# Mutational analysis of a minibinder against a putative M22 glycoprotease

The starting design was a 63-residue minibinder that laid two helices against a largely helical surface of its target, a putative peptidase M22 glycoprotease from Spirochaetota.

Target sequence: MIVLSIDTSCPTLKIGVCRERLLASSILEPPVTHAETIVPAMERVLQSAGIGKKEIELLAVAGGPGSFTGLRIGIATAKGISLGLGVPMVLVPTLDVYGMVWRDLHGIVVPVLDARKHRIYCALYHRGEKIGRWMDIELTDIIAKLQAEEEVHFVGPDADFAETTCLERPGWTIHSPEPEKEIEALAMLGAGIYKEKGPAEDSAGPMYLREPEIGEPLAR

Starting binder sequence: MTFKERLKRLKKYKKQLKKFDLDEDSDDGEKVLDAILKSLRILLKFLASDDDDFDDDFDDEDD

Modelled complex:
């Protein structure tokens, strides 16, 4: 299955094409204007892989949590690609991507995304399986929750928020980003979701083009 | 579904997004919608190329 994967959940833009493994990717570090770069990066990735746009069989798209603006632009653009090419798409939970990339580490894997206002998005993973819920939490509270754990791995774009703590705690580690592995994992998780549940329904529309859910304030 | 029919659906999607924006009062919503519309314009140009599929040897420059 040829899967195009698109991740706009953080300031780094990641686009990849996979056939069981990553064939090609485009990783664009900030400053990046997602609106101007998603489609040209897709074109380059397809050309580099020798894949025609009609050969794409699935779009695997980061669905959140993450950058509210980035996710809205990326998901809406992916819906346009889906319509224009006649390709099904699925949304993949952003934190599960990092849980998958680092699944072979011992101990607890903690992906960290900046949620603004001194908070993070995170979850706990062991051997690639999520423990509990996704969280919007202060870093100090997740550190306190884990203080009895001997081996902890902070991963993801904002893992360096935990640097001071890791310097003081043997067995607590920060890992550098692996963007090619991340965009490959997005495609693999997306293929799994598609096989199990099928495509996202056309009637649902882009999730982030609607008003905030259930009493949540707008980003102001 | 033919390629031209898919392009019509994409243009309809873009038009529907413009209608949704007219109902929004948020400055952040307007900026996000403008970005989405720009991305879709670029997509339409990509899809409307004269060739059957994505061409390997188009005038695109490699980085």
């Amino acid at each position: 299955m040829i899967v195009l994967s698109i991740d706009t959940s953080c300031p780094t833009l990641k686009i990849g094409v996979c056939r069981e493994r990553l064939l090609a990717s485009s990783i664009l570090e900030p400053p990046v204007t997602h609106a101007e770069t998603i489609v040209p990066a897709m074109e380059r990735v397809l050309q580099s892989a020798g894949i025609g746009k009609k050969e794409i069989e699935l779009l695997a798209v980061a669905g959140g949590p993450g950058s509210f603006t980035g996710l809205r632009i990326g998901i809406a653009t992916a819906k346009g690609i889906s319509l224009g090419l006649g390709v099904p798409m699925v949304l993949v939970p952003t934190l599960d991507v990092y849980g998958m990339v680092w699944r072979d580490l011992h101990g607890i894997v903690v992906p960290v995304l900046d949620a603004r206002k001194h908070r993070i998005y995170c979850a706990l993973y062991h051997r690639g399986e999520k423990i509990g819920r996704w969280m919007d939490i202060e870093l100090t509270d997740i550190i306190a929750k884990l203080q009895a754990e001997e081996e902890v791995h902070f991963v993801g774009p904002d893992a360096d928020f935990a640097e001071t703590t890791c310097l003081e705690r043997p067995g607590w580690t920060i890992h550098s980003p692996e963007p090619e592995k991340e965009i490959e994992a997005l495609a693999m998780l997306g293929a799994g979701i598609y096989k199990e549940k099928g495509p996202a329904e056309d009637s649902a529309g882009p999730m982030y083009l609607r008003e905030p859910e259930i009493g949540e304030p707008l980003a102001r | 579904m033919t390629f031209k029919e898919r392009l019509k659906r994409l243009k309809k999607y873009k038009k529907q997004l413009k209608k949704f924006d007219l109902d929004e009062d948020s400055d952040d919503g307007e900026k996000v919608l403008d970005a989405i519309l720009k991305s879709l314009r670029i997509l339409l140009k990509f899809l409307a190329s004269d060739d059957d599929d994505f061409d390997d040897d188009f005038d695109d420059e490699d980085d």

On the binder's first helix, R6, L10 and Y13 lay along target residues K79 to L85, with R6 and Y13 hydrogen-bonding to the target backbone. On the second, V32, A35 and I36 gathered around target T69 to A76, while S39, I42, L43, F46 and L47 covered a patch including target V39, M42, I81 and L85. Binder K38 and D53 formed salt bridges with target E36 and K54, respectively. All structures and outcomes described here were computed, not measured experimentally.

## 1. G29N

The binder with G29N was predicted to underperform its parent, the starting design. G29, in the second helix, had only grazed target R72, whereas the asparagine hydrogen-bonded to it. This added contact did not explain the loss, and glycine was retained.

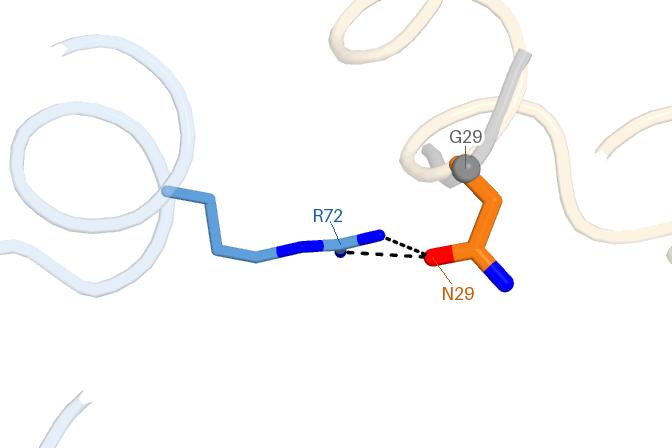
G29N beside target R72, with the old side chain in gray, the new one in orange and target residues in blue. Throughout, dashed lines are the polar contacts of just the one model drawn; the text goes by what most predictions agree on, which may be fewer bonds.

## 2. L43N

Compared with the parent, the L43N variant showed a large loss of predicted affinity. L43, in the second helix, had rested against target V39, G80 and I81, and with asparagine there the binder could not be placed reliably. A short polar amide was probably a poor partner for this nonpolar patch, and leucine stayed.

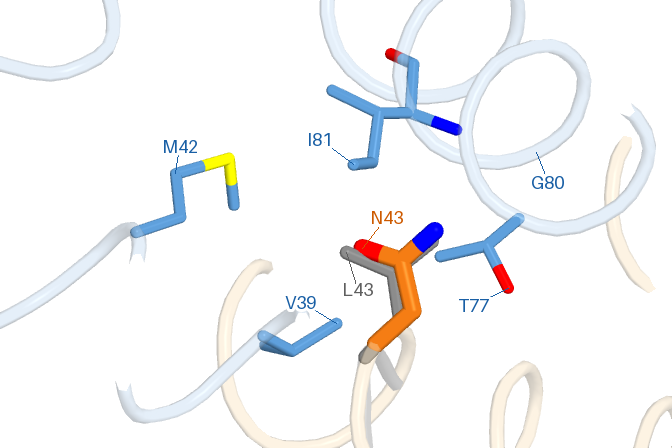
L43N among target V39, M42, T77, G80 and I81.

## 3. A35V

A35V produced modelled binding roughly equivalent to the parent's. The valine kept this second-helix position's contact with target I73 and also reached the target's own A35. Elsewhere, binder E24 gained a salt bridge with target R72 and binder K38 met target A35, while binder I42 lost target E36. The site apparently had room for a larger side chain without rewarding it, and the mutation was not kept.

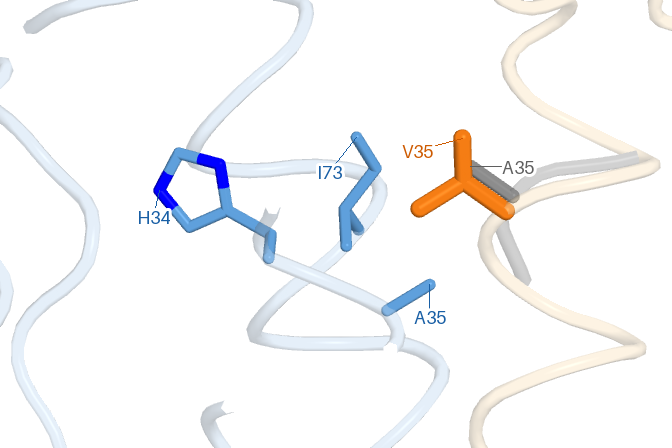
Binder mutation A35V near target H34, A35 and I73.

## 4. L17I and S39E

For L17I together with S39E, the prediction was improved binding relative to the parent. In the first helix, L17 had brushed target L209, and isoleucine made no steady contact. In the second, S39 had hydrogen-bonded to target T77 and the backbone of target A35. Glutamate still lay against T77 but now bonded to target T37 and the backbone of I38 and V39. Binder V32 also gained target I73, while binder I42 and F46 lost target E36 and V39, respectively.

Target I38 and V39 begin a helix, where exposed backbone NH groups suit a carboxylate. Such capping was a plausible source of the gain, although neither mutation was tested alone. Both were carried forward in the new parent.

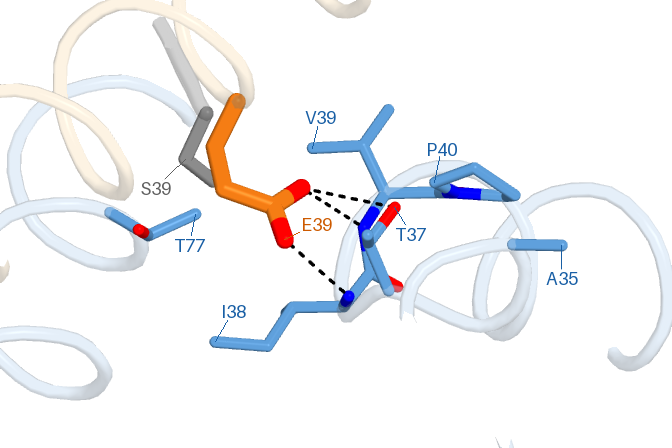
S39E with target A35, T37, I38, V39, P40 and T77.

## 5. F54L

Given F54L, binding was expected to be essentially unaltered. Neither side chain at this binder loop position made lasting contact with the target, consistent with a site outside the interface. The parent was retained.

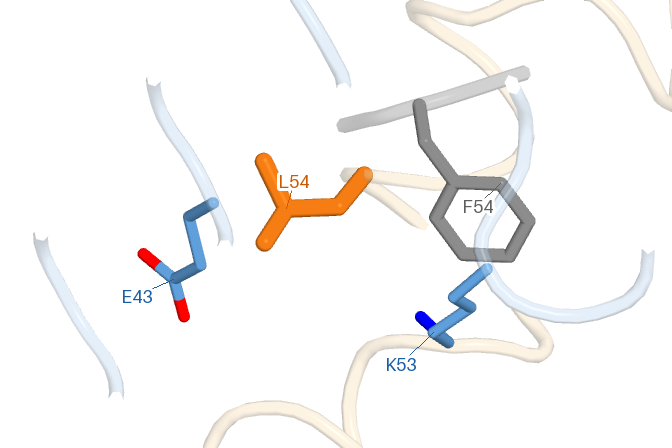
F54L with target E43 and K53, the parent overlaid on the variant's pose.

## 6. R6F and V32M

Against the parent, the variant combining R6F and V32M lost heavily on predicted binding. Binder R6 had lain against target G84 and L85 and hydrogen-bonded to the G84 backbone, while binder V32 had touched target T69, R72 and I73. No dependable bound arrangement emerged for the variant. A phenyl ring cannot supply arginine's hydrogen bond, and methionine may have been too long for the valine site, but the two effects could not be separated. Both mutations were discarded.

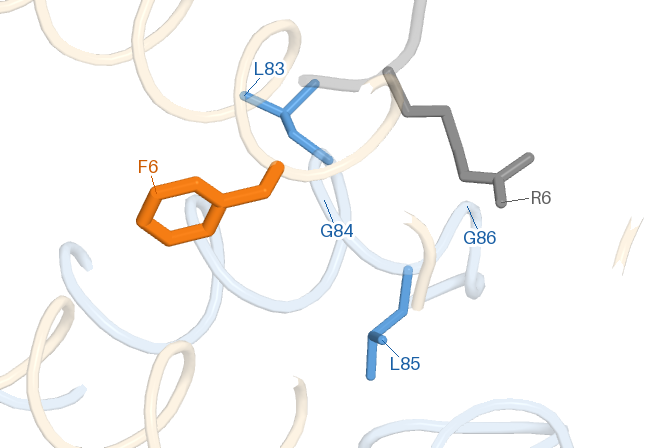
R6F placed on the parent's pose, near target L83, G84, L85 and G86.

## 7. F46L

The binder with F46L was predicted to fall far short of the parent. F46, late in the second helix, had packed against target M42, E43 and K53, with a backbone hydrogen bond to K53. The variant's position on the target was uncertain. Since leucine is also nonpolar, the ring's size or flat shape seemed to matter, and the mutation was dropped.

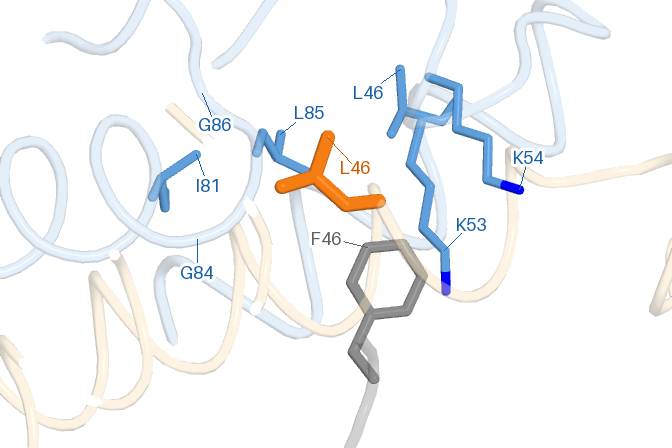
F46L placed on the parent's pose, with target residues including L46, K53, I81 and L85.

## 8. F46D

In comparison to the parent, the binder carrying F46D showed a steep fall in computed affinity. It had no well-defined binding mode. Aspartate probably could not replace the ring's packing against target M42, E43 and K53, and its charge may have been repelled by E43 despite the nearby lysine. The parent was unchanged.

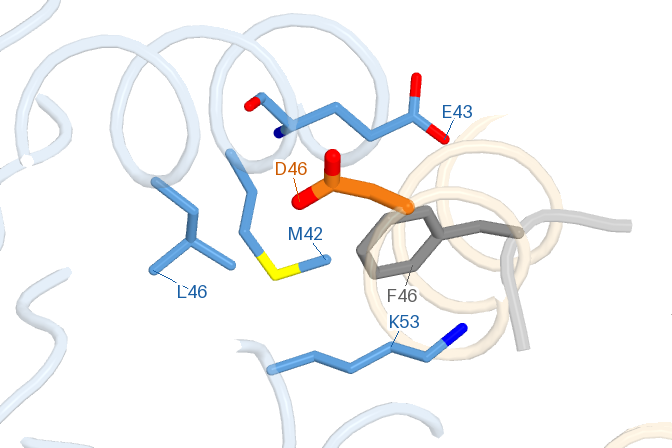
F46D placed on the parent's pose, beside target M42, E43, L46 and K53.

## 9. L43Q

L43Q produced much looser modelled binding than the parent. No reliable complex was obtained. Glutamine is longer than asparagine, yet it too failed to substitute for leucine against target V39, G80 and I81, suggesting that polarity was the shared problem. Leucine was again kept.

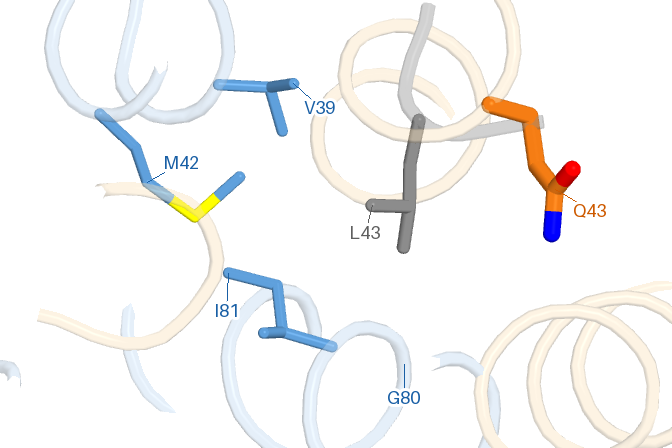
L43Q placed on the parent's pose, among target V39, M42, G80 and I81.

## 10. D21W

For D21W, the prediction was greatly weakened binding. D21, in the loop between the binder's helices, had no stable target contact, yet the variant could not be positioned with confidence. The contacts offered no explanation, although a bulky tryptophan might have disturbed the loop. The mutation was rejected.

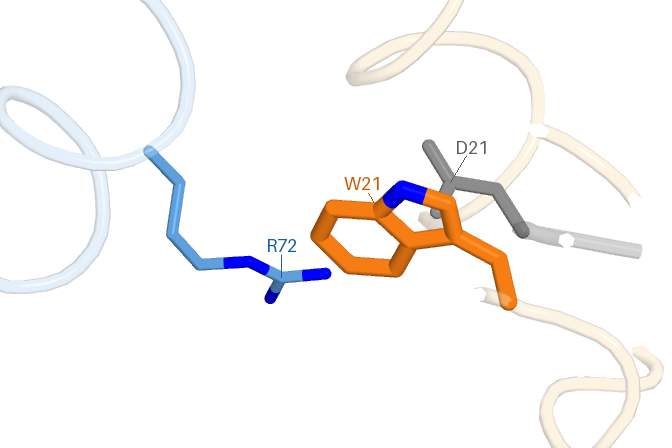
D21W placed on the parent's pose, with target R72.

## 11. V32Y

With V32Y, binding was expected to diminish. Valine had fitted against target T69, R72 and I73, whereas tyrosine hydrogen-bonded to R72 and still touched I73 but lost T69. The fit of a compact side chain was perhaps worth more here than an added polar bond, and valine remained.

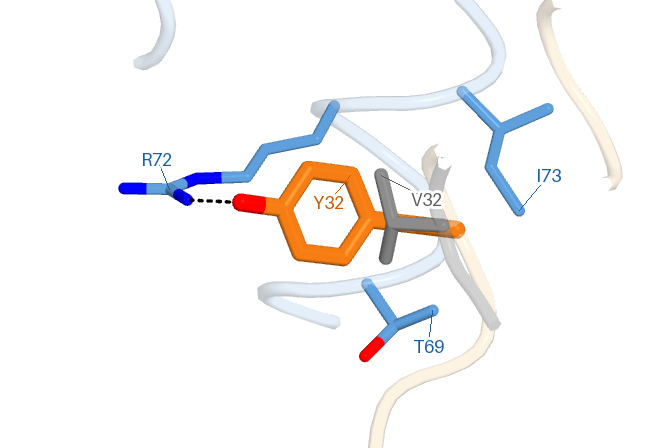
V32Y against target T69, R72 and I73.

## 12. F46Y

Against the parent, F46Y won on predicted binding. Tyrosine preserved the packing against target M42, E43 and K53, although the backbone hydrogen bond to K53 was no longer seen. Farther away, binder F20 gained contacts with target P206, L209 and R210. Alongside the leucine and aspartate variants, this suggested a need for an aromatic ring, but no contact directly explained the hydroxyl's advantage. This variant became the parent.

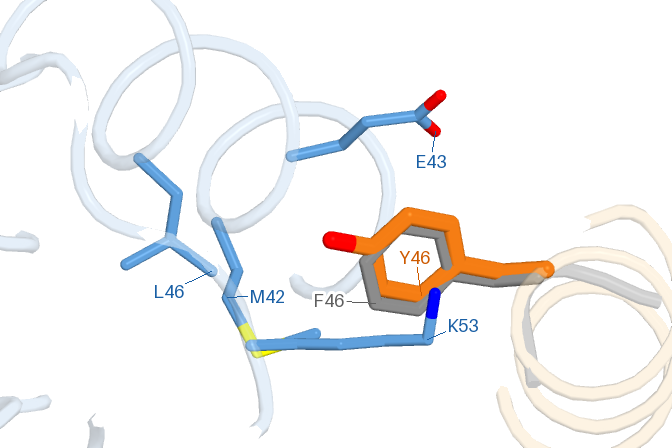
F46Y beside target M42, E43, L46 and K53.

## 13. F20Y

The binder with F20Y approximately matched the new parent in predicted affinity. From the loop between the helices, F20 had leaned on target P206, L209 and R210, whereas tyrosine held no persistent contact. Those contacts therefore appeared to contribute little, which cautioned against crediting them for the preceding gain. Phenylalanine was retained.

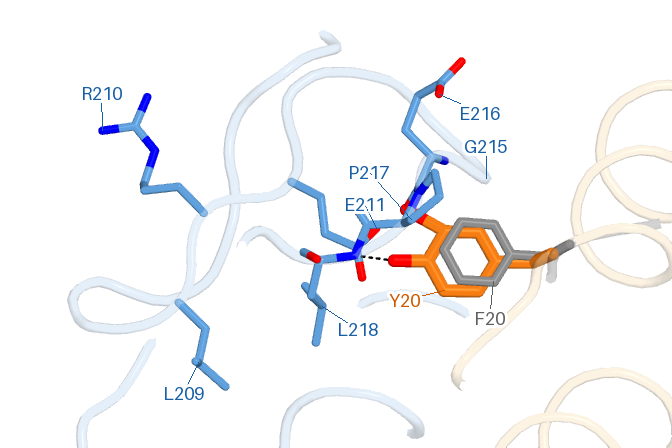
F20Y with target residues including L209, R210, E211 and P217.

## 14. Y13F and I42Q

Relative to the parent, the variant carrying Y13F and I42Q showed a large loss of predicted affinity. In the first helix, phenylalanine kept target K79 and L83 but lost G80 and, lacking a hydroxyl, the bond to the A76 backbone. In the second, glutamine gave up isoleucine's packing against target V39 and P40. Binder L10, F20 and E39 also lost packing against target G84, R210 and V39, respectively. Either the missing hydrogen bond or the lost nonpolar cover could have been responsible, and neither mutation was kept.

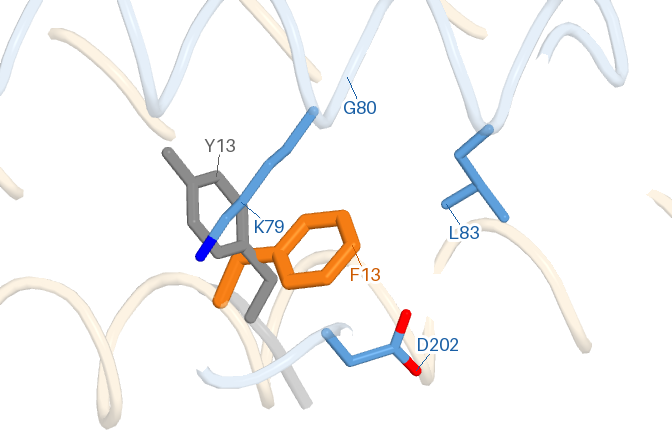
Y13F with target K79, G80, L83 and D202, the parent overlaid on the variant's pose.

## 15. K38F

K38F produced far looser computed binding than the parent. In the parent's second helix, K38 had only skimmed target A35 and E36. Phenylalanine settled against target H34, but the binder shifted, its R6 losing the bond to the target G84 backbone and its F20 leaving target P206 and L209. The local contact seemed to come at the expense of the overall fit, and lysine stayed.

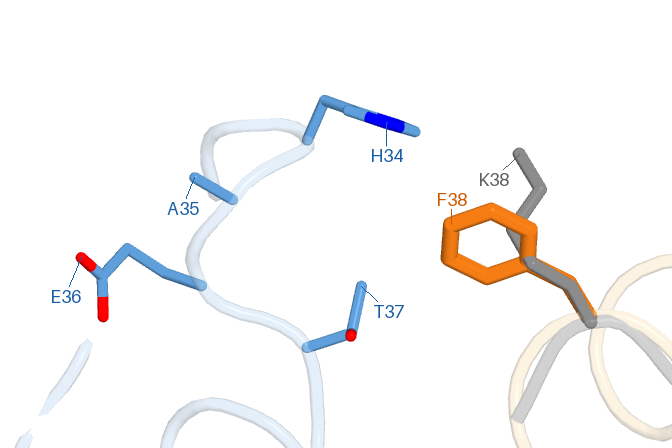
K38F beside target H34, A35, E36 and T37.

## The final design and the target's preferences

The best design was variant 12, which carried L17I, S39E and F46Y and was predicted to bind far better than the starting design, with a confidently modelled interface.

Final binder sequence: MTFKERLKRLKKYKKQIKKFDLDEDSDDGEKVLDAILKELRILLKYLASDDDDFDDDFDDEDD

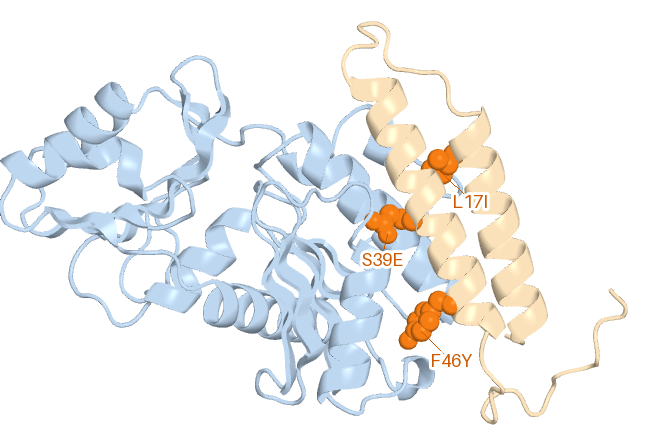
The final complex, with the target in pale blue, the binder in pale orange and the side chains that differ from the start as orange spheres.

The predictions favored a binder anchored by its second helix, with nonpolar leucine at position 43 against target V39, G80 and I81, an aromatic ring at 46 (preferably tyrosine) against target M42, E43 and K53, and compact valine at 32. Paired mutations gave less direct support for glutamate at 39 capping a target helix, alongside isoleucine at 17, for nonpolar isoleucine at 42, and for R6 and Y13 as hydrogen-bond donors to the target backbone.

Conservative changes at binder positions 20, 35 and 54 made little predicted difference. The predictions disfavored polar amides at 43, leucine or aspartate at 46, asparagine at 29, and the bulky aromatics tried at 21, 32 and 38, even where the new side chain gained a contact of its own.